Substitutions in a minibinder against a bacterial nucleoid-associated protein

The target is a bacterial nucleoid-associated protein: MAKLALLQKKIGNHKIEHEGDGVKAVVTGDGKLKELWIDGENYNKAVKVINEAITTAQKYAAEEMKGSMGELSKILGSLPKSS

The starting binder has 69 residues: SEEDVEMLKKIAKVSMGGLEDAKELVKKILKEEGKLSEKLDDKIDKVFEILRKGLEEFYEELLKELENS

Co-folded model of the target and the binder:
Amino acid sequence: MAKLALLQKKIGNHKIEHEGDGVKAVVTGDGKLKELWIDGENYNKAVKVINEAITTAQKYAAEEMKGSMGELSKILGSLPKSS
Amino acid sequence: SEEDVEMLKKIAKVSMGGLEDAKELVKKILKEEGKLSEKLDDKIDKVFEILRKGLEEFYEELLKELENS
Repeated sequence: MAKLALLQKKIGNHKIEHEGDGVKAVVTGDGKLKELWIDGENYNKAVKVINEAITTAQKYAAEEMKGSMGELSKILGSLPKSS
Repeated sequence: SEEDVEMLKKIAKVSMGGLEDAKELVKKILKEEGKLSEKLDDKIDKVFEILRKGLEEFYEELLKELENS
């Protein structure tokens, strides 16, 4: 229980970056874009818009997971959290 | 436990989807501004593919650590 929550925090803090042919992108372990550079130009404005859209999409995906997790919790006798 | 592993796998799938969405949105914004050439399109694909592989490796490591606990 607490171990998965610690991993989710680690996931959100983890950064992966790569640069190739003038394009550099930095993302966090939860799939959110942090930085985008194209030919040395910073695209922070685009990053902000993109992150808001991704956050919305992940909220929908998390709601679907709650359904699956709720069923799994019933089978195993885990204490489900109210939403 | 095996349930924590299955949940982490679902988290990984959501995160991989977010990364793909980020790539598509980057291209959409650039295209709307008239800045998305075929060469840039390909460069963006290549960068994000490397990020995707790095993210897969990250989650594979997390899954191994969770299985050992």

All structures and binding effects here are computed predictions, not laboratory measurements.

Step 1. True or false: Glu3Gln + Val26Leu + Leu40Phe + Ile50Leu in the binder strengthens binding.

Prediction: False; binding weakens, so the starting design remains the parent, the best so far. Leu26 in helix 1 additionally reaches target Ile50, and Phe40 in helix 2 target Asp39, but binder Ile11, Leu19 and Leu30 lose contacts. The larger side chains may disturb packing elsewhere.

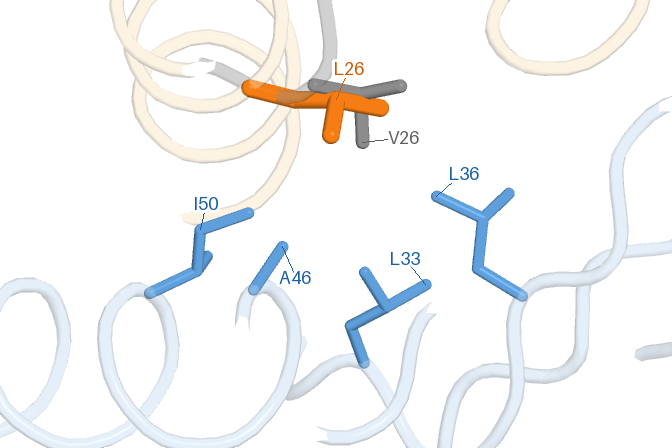
Val26Leu near target Leu36 and Ile50, with the old side chain gray, the new orange and target residues blue. These views use one predicted model apiece and draw its polar contacts as dashes; the text counts only contacts that most of the models share.

Step 2. How would Leu51Met + Ser69Pro change engagement with the target?

Prediction: Engagement weakens greatly. In helix 2, Leu51 lies across the target's strand residues Ile16, Glu17, His18, Ala25 and Val27. Methionine keeps only Val27, turning toward target Leu33 and Ile54. Terminal Pro69 loses serine's hydrogen bond to target Lys3.

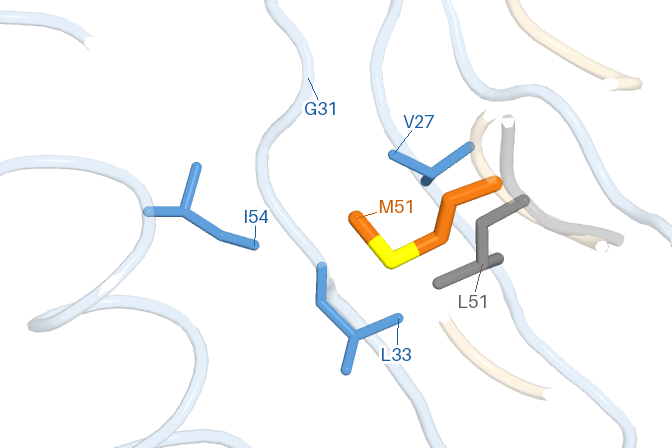
Leu51Met near target Val27, Leu33 and Ile54.

Step 3. Does Asp4Asn + Val14Ala + Leu19Phe + Leu25Arg give stronger binding than the parent?

Prediction: No, binding is far weaker, with no reliable placement. All sit in helix 1. Arginine brings charge where Leu25 met nonpolar target Ile50, and alanine shortens a side chain that reached target Gln58; either could hurt.

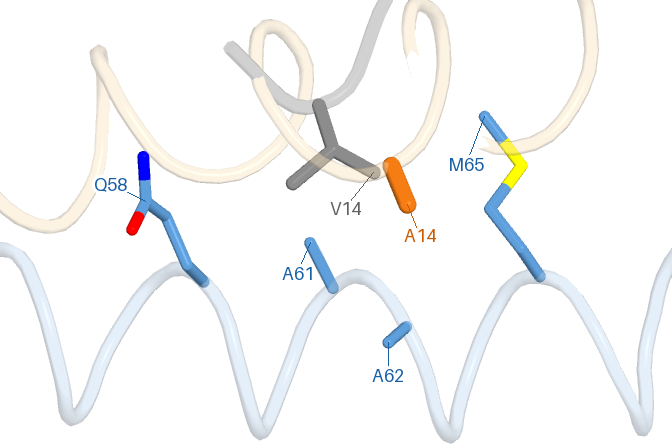
Val14Ala near target Gln58 and Met65.

Step 4. Say we introduce Ala22Trp + Leu25Trp + Leu30Tyr. Gain, loss or no real change?

Prediction: A large loss, leaving the complex uncertain. Binder Ala22 only grazed target Leu33, Ile50 and Ile54, but that need not mean room for tryptophan. Three aromatic rings probably overcrowd this face of helix 1.

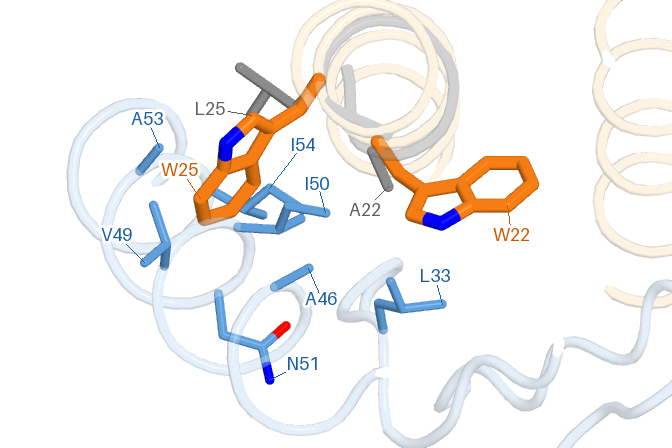
Ala22Trp and Leu25Trp near target Leu33, Ile50 and Ile54.

Step 5. State whether Ser15Ala + Leu51Glu is favourable or unfavourable for binding.

Prediction: Strongly unfavourable. Of leucine's partners, Glu51 retains only target Val27, and a carboxylate plausibly suits this largely nonpolar patch poorly. Ala15 in helix 1 merely brushes target Asp30, against which serine rested.

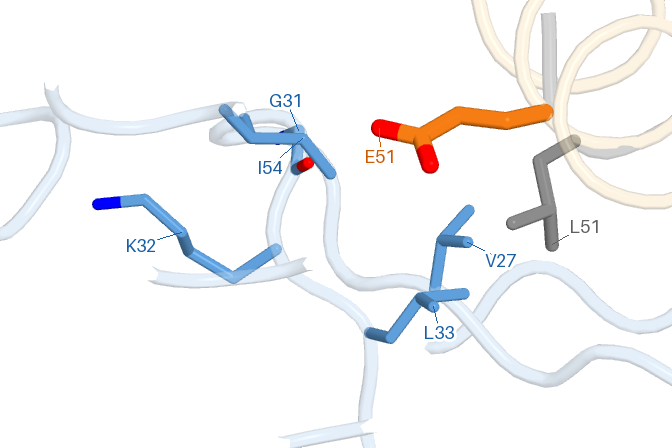
Leu51Glu near target Val27 and Leu33.

Step 6. What is Ser15Leu + Ile29Asn + Leu51Tyr + Tyr59Ile likely to do to binding?

Prediction: Likely diminish it sharply; no dependable arrangement emerges. Asparagine puts a polar group where binder Ile29 met target Ala46 and Ile50. Isoleucine cannot make Tyr59's hydrogen bond to the target's Gly29 backbone.

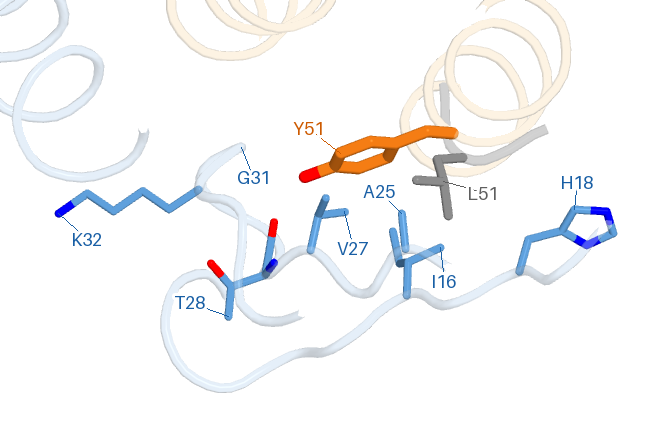
Leu51Tyr near target Ile16, His18 and Val27.

Step 7. True or false: Gly18Gln + Leu62Met strengthens binding.

Prediction: True, and this becomes the parent. Gln18 in helix 1 settles against target Gly31 and Ile54, apparently filling space glycine left empty. Met62 in helix 2 keeps target Ile11 and trades Lys10 for Leu7. Binder Asp4 gains a salt bridge to target Lys3, though some other contacts lapse. Neither substitution earns the credit alone.

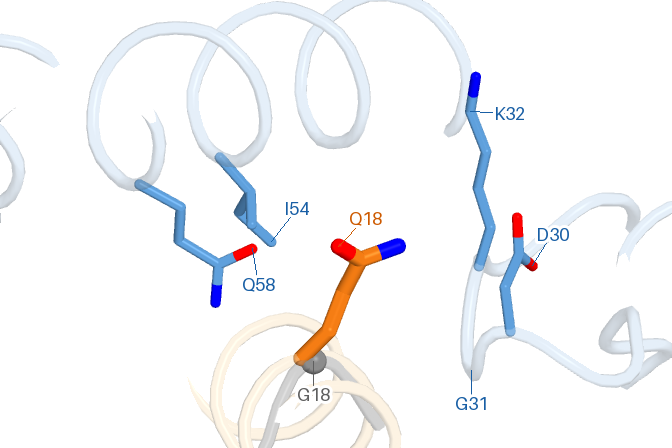
Gly18Gln near target Gly31, Ile54 and Gln58.

Step 8. How would Gln18Trp + Val47Gln + Ile50Ser change engagement?

Prediction: It weakens greatly. Trp18 exchanges target Gly31 and Ile54 for Gln58, perhaps being too bulky for glutamine's niche. Gln47 in helix 2 hydrogen-bonds to the target's Gly20 backbone but leaves target His18, and the Asp4 salt bridge disappears.

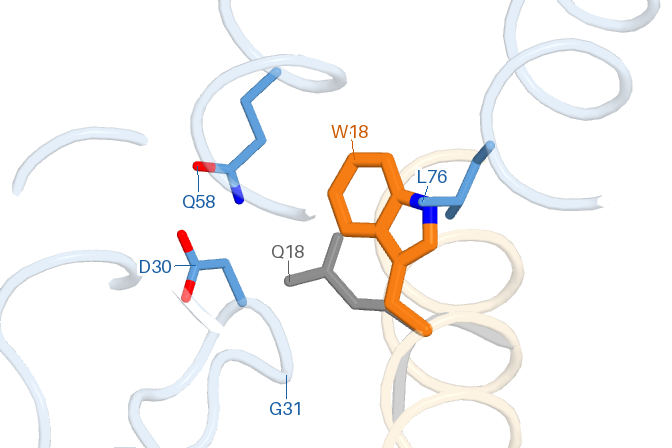
Gln18Trp near target Gly31 and Gln58.

Step 9. Does Leu25Gln + Lys43Tyr + Leu51Val outdo the parent?

Prediction: No, binding is much weaker and the placement doubtful. Glutamine makes the contact with target Ile50 and Ile54 polar, while valine may be too short to span the target's strands as Leu51 does.

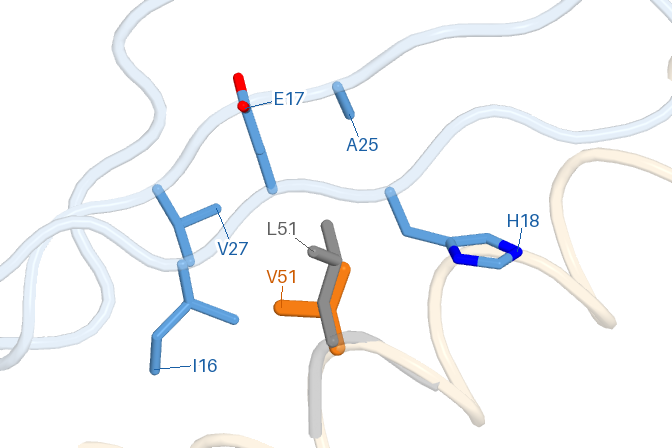
Leu51Val near target Ile16, His18 and Val27.

Step 10. Say we introduce Lys28Val + Lys43Val + Tyr59Phe. Gain, loss or no real change?

Prediction: A large loss, without a trustworthy complex. In helix 2, valine removes a positive charge beside target Asp21, and phenylalanine lacks the hydroxyl that bonded to target Gly29. Both polar groups may matter.

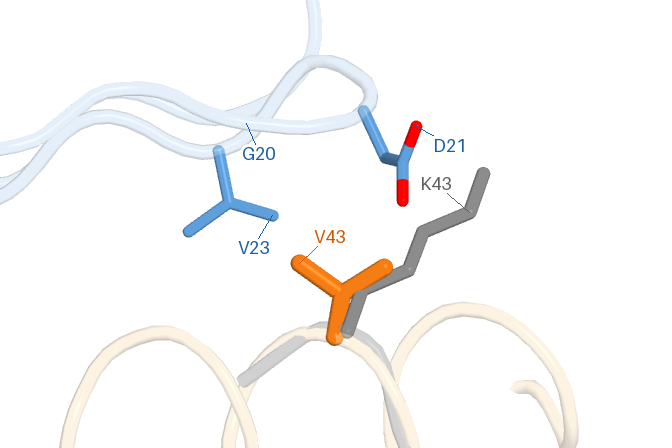
Lys43Val near target Asp21 and Val23.

Step 11. Is Gln18Asp + Leu51Phe + Gly54Ile + Leu66Phe favourable or unfavourable?

Prediction: Very unfavourable, with no clear docking. Phe51 and Ile54, a turn apart in helix 2, may crowd target Ile16, while Asp18 puts a charge where glutamine met target Ile54.

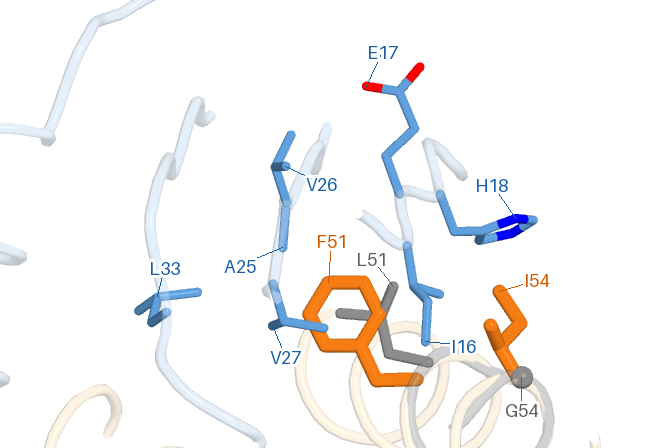
Leu51Phe and Gly54Ile near target Ile16 and Val27.

Step 12. What is Leu55Met + Phe58Leu likely to do?

Prediction: Likely diminish binding greatly, leaving its geometry unresolved. In helix 2, Leu55 touched target Ile16 and Gly29, and Phe58 target Ile11, His14 and Gly29. Both replacements stay hydrophobic, and these contacts do not explain so large a drop.

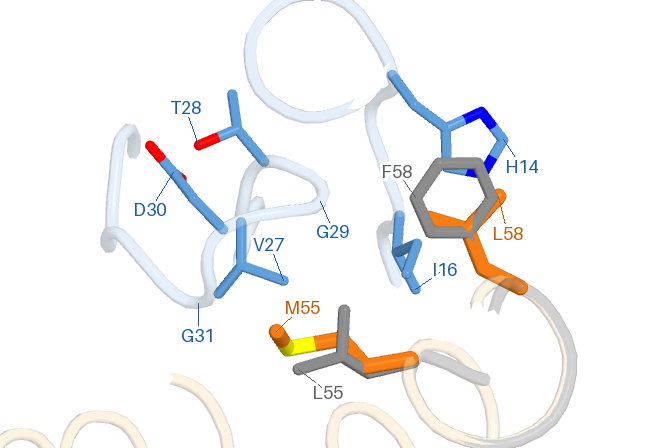
Leu55Met and Phe58Leu near target His14, Ile16 and Gly29.

Step 13. True or false: Leu19Pro + Leu25Val + Glu32Arg + Ile50Leu strengthens binding.

Prediction: False; binding is far weaker, and the binder shifts. Pro19 loses target Val27 and may distort helix 1. Val25 loses target Ile50 and Ile54, and Arg32 drops a hydrogen bond to target Ser73. Leu50's wider contact with the target does not compensate.

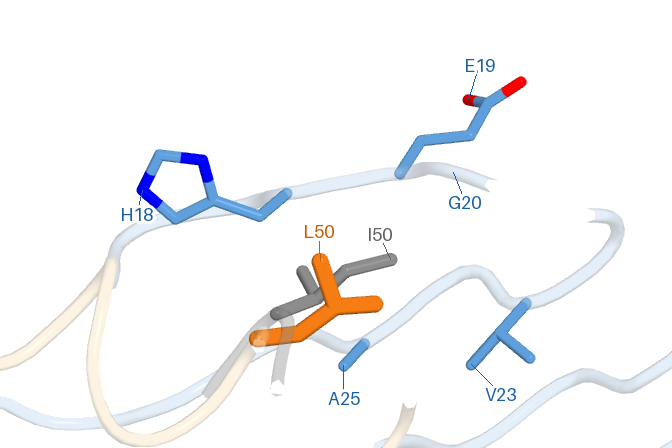
Ile50Leu near target His18, Val23 and Ala25.

Step 14. How would Leu19Gln + Tyr59Trp change engagement?

Prediction: It weakens severely, with no convincing placement. Glutamine brings an amide to the hydrophobic contact with target Val27, and tryptophan probably cannot reproduce tyrosine's bond to target Gly29.

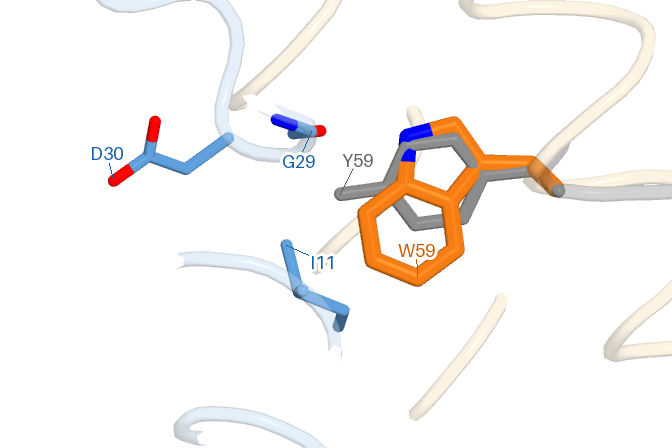
Tyr59Trp near target Ile11 and Gly29.

Step 15. Does Val47Leu + Leu55Met + Phe58Leu bind more strongly than the parent?

Prediction: Yes, and it becomes the parent. Leu47 keeps target His18 and Val23 and extends to Lys24 and Ala25. Met55 meets target Ile16 and Gly31, while Leu58 retains target Ile11 and His14. Only Val47Leu separates this design from step 12, so it makes the difference in this background, probably by covering more of the strands.

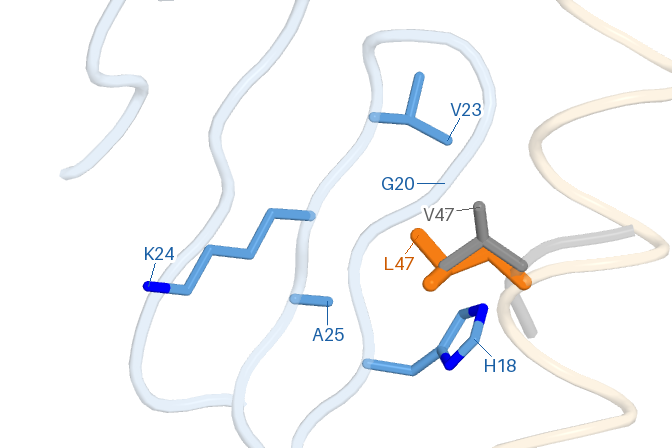
Val47Leu near target His18, Val23, Lys24 and Ala25.

Step 16. Say we introduce Leu25Val + Leu47Tyr + Leu58Phe + Ser69Gln. Gain, loss or no real change?

Prediction: A large loss, with an uncertain complex. Tyrosine may overfill Leu47's site, and valine may fall short of target Ile50 and Ile54. Phe58 served earlier parents, making it a less obvious suspect.

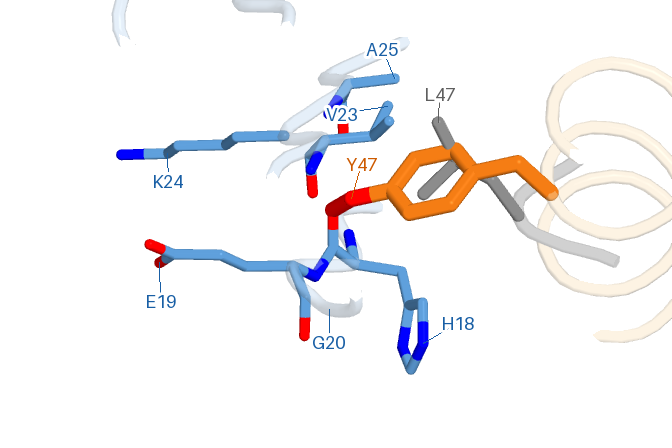
Leu47Tyr near target His18, Val23 and Ala25.

Step 17. Is Gln18Gly + Leu47Val favourable or unfavourable?

Prediction: Strongly unfavourable; the binder has no assured position. Glycine removes Gln18's packing and its hydrogen bond, in this parent, to target Gln58. Valine gives up leucine's reach, again faring poorly alongside Met55 and Leu58.

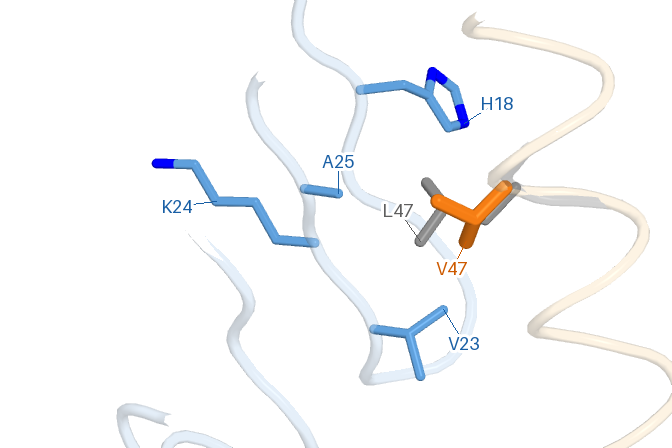
Leu47Val near target His18, Val23 and Ala25.

Step 18. What is Ile11Val + Leu58Ala likely to do?

Prediction: Likely diminish binding greatly, with no reliable fit. Binder Ile11 met target Gln8, and Leu58 met target Ile11 and His14. Shortening both probably leaves gaps.

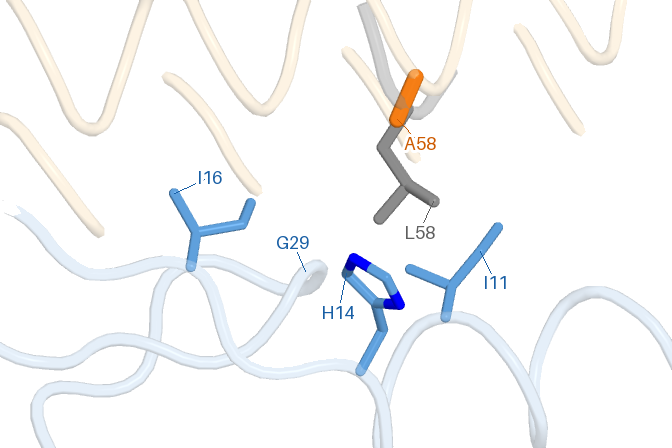
Leu58Ala near target Ile11 and His14.

Step 19. True or false: Met7Glu + Glu32Ala + Leu40Met + Ile50Glu strengthens binding.

Prediction: True, and the substitutions are kept. Glu7, Met40 and Glu50 retain target Leu4, Ile38 and His18 respectively, while position 32 has no steady partner before or after. The gains lie elsewhere: binder Glu33 hydrogen-bonds to target Tyr43, and loop residue Lys35 forms a salt bridge with target Glu41. The benefit may be indirect.

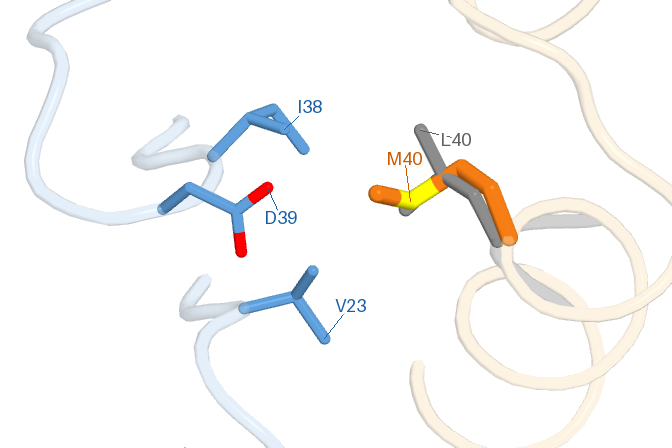
Leu40Met near target Val23 and Ile38.

The best design combines steps 7, 15 and 19, and is predicted to bind far better than the start, with a confidently modelled interface: SEEDVEELKKIAKVSMGQLEDAKELVKKILKAEGKLSEKMDDKIDKLFEELRKGMEELYEEMLKELENS

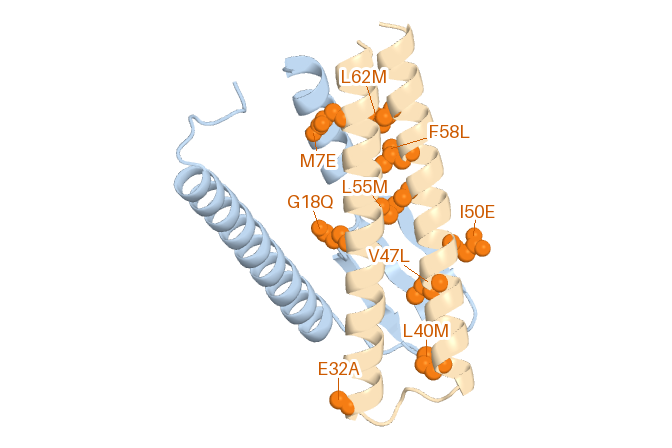
The final complex, with the target pale blue, the binder pale orange and side chains differing from the start as orange spheres.

The predictions favour a hydrophobic binder face of medium-sized side chains, though grouped substitutions leave most individual preferences inferred. In helix 2, Leu47 and Leu51 cover the target's strands around His18, Ala25 and Val27; every design replacing Leu51 fared far worse. Met55, Leu58 and Met62 continue across target Ile16, His14 and Ile11, with the Met55 and Leu58 pair favoured only alongside Leu47. In helix 1, Leu19 meets target Val27, while Leu25, Val26 and Ile29 surround target Ile50.

Polar groups are favoured where they have target partners: binder Gln18 with Gln58, Tyr59 with the Gly29 backbone, Lys43 with Asp21, Glu33 with Tyr43, and Lys35 with Glu41. Binder positions 7 and 50 tolerate glutamate. The predictions argue against charged or polar residues at 19, 25, 29 and 51, aromatic bulk at 18, 22, 25, 47 and 51, shortening Leu25, Leu47, Leu51 or Leu58, and replacing Tyr59.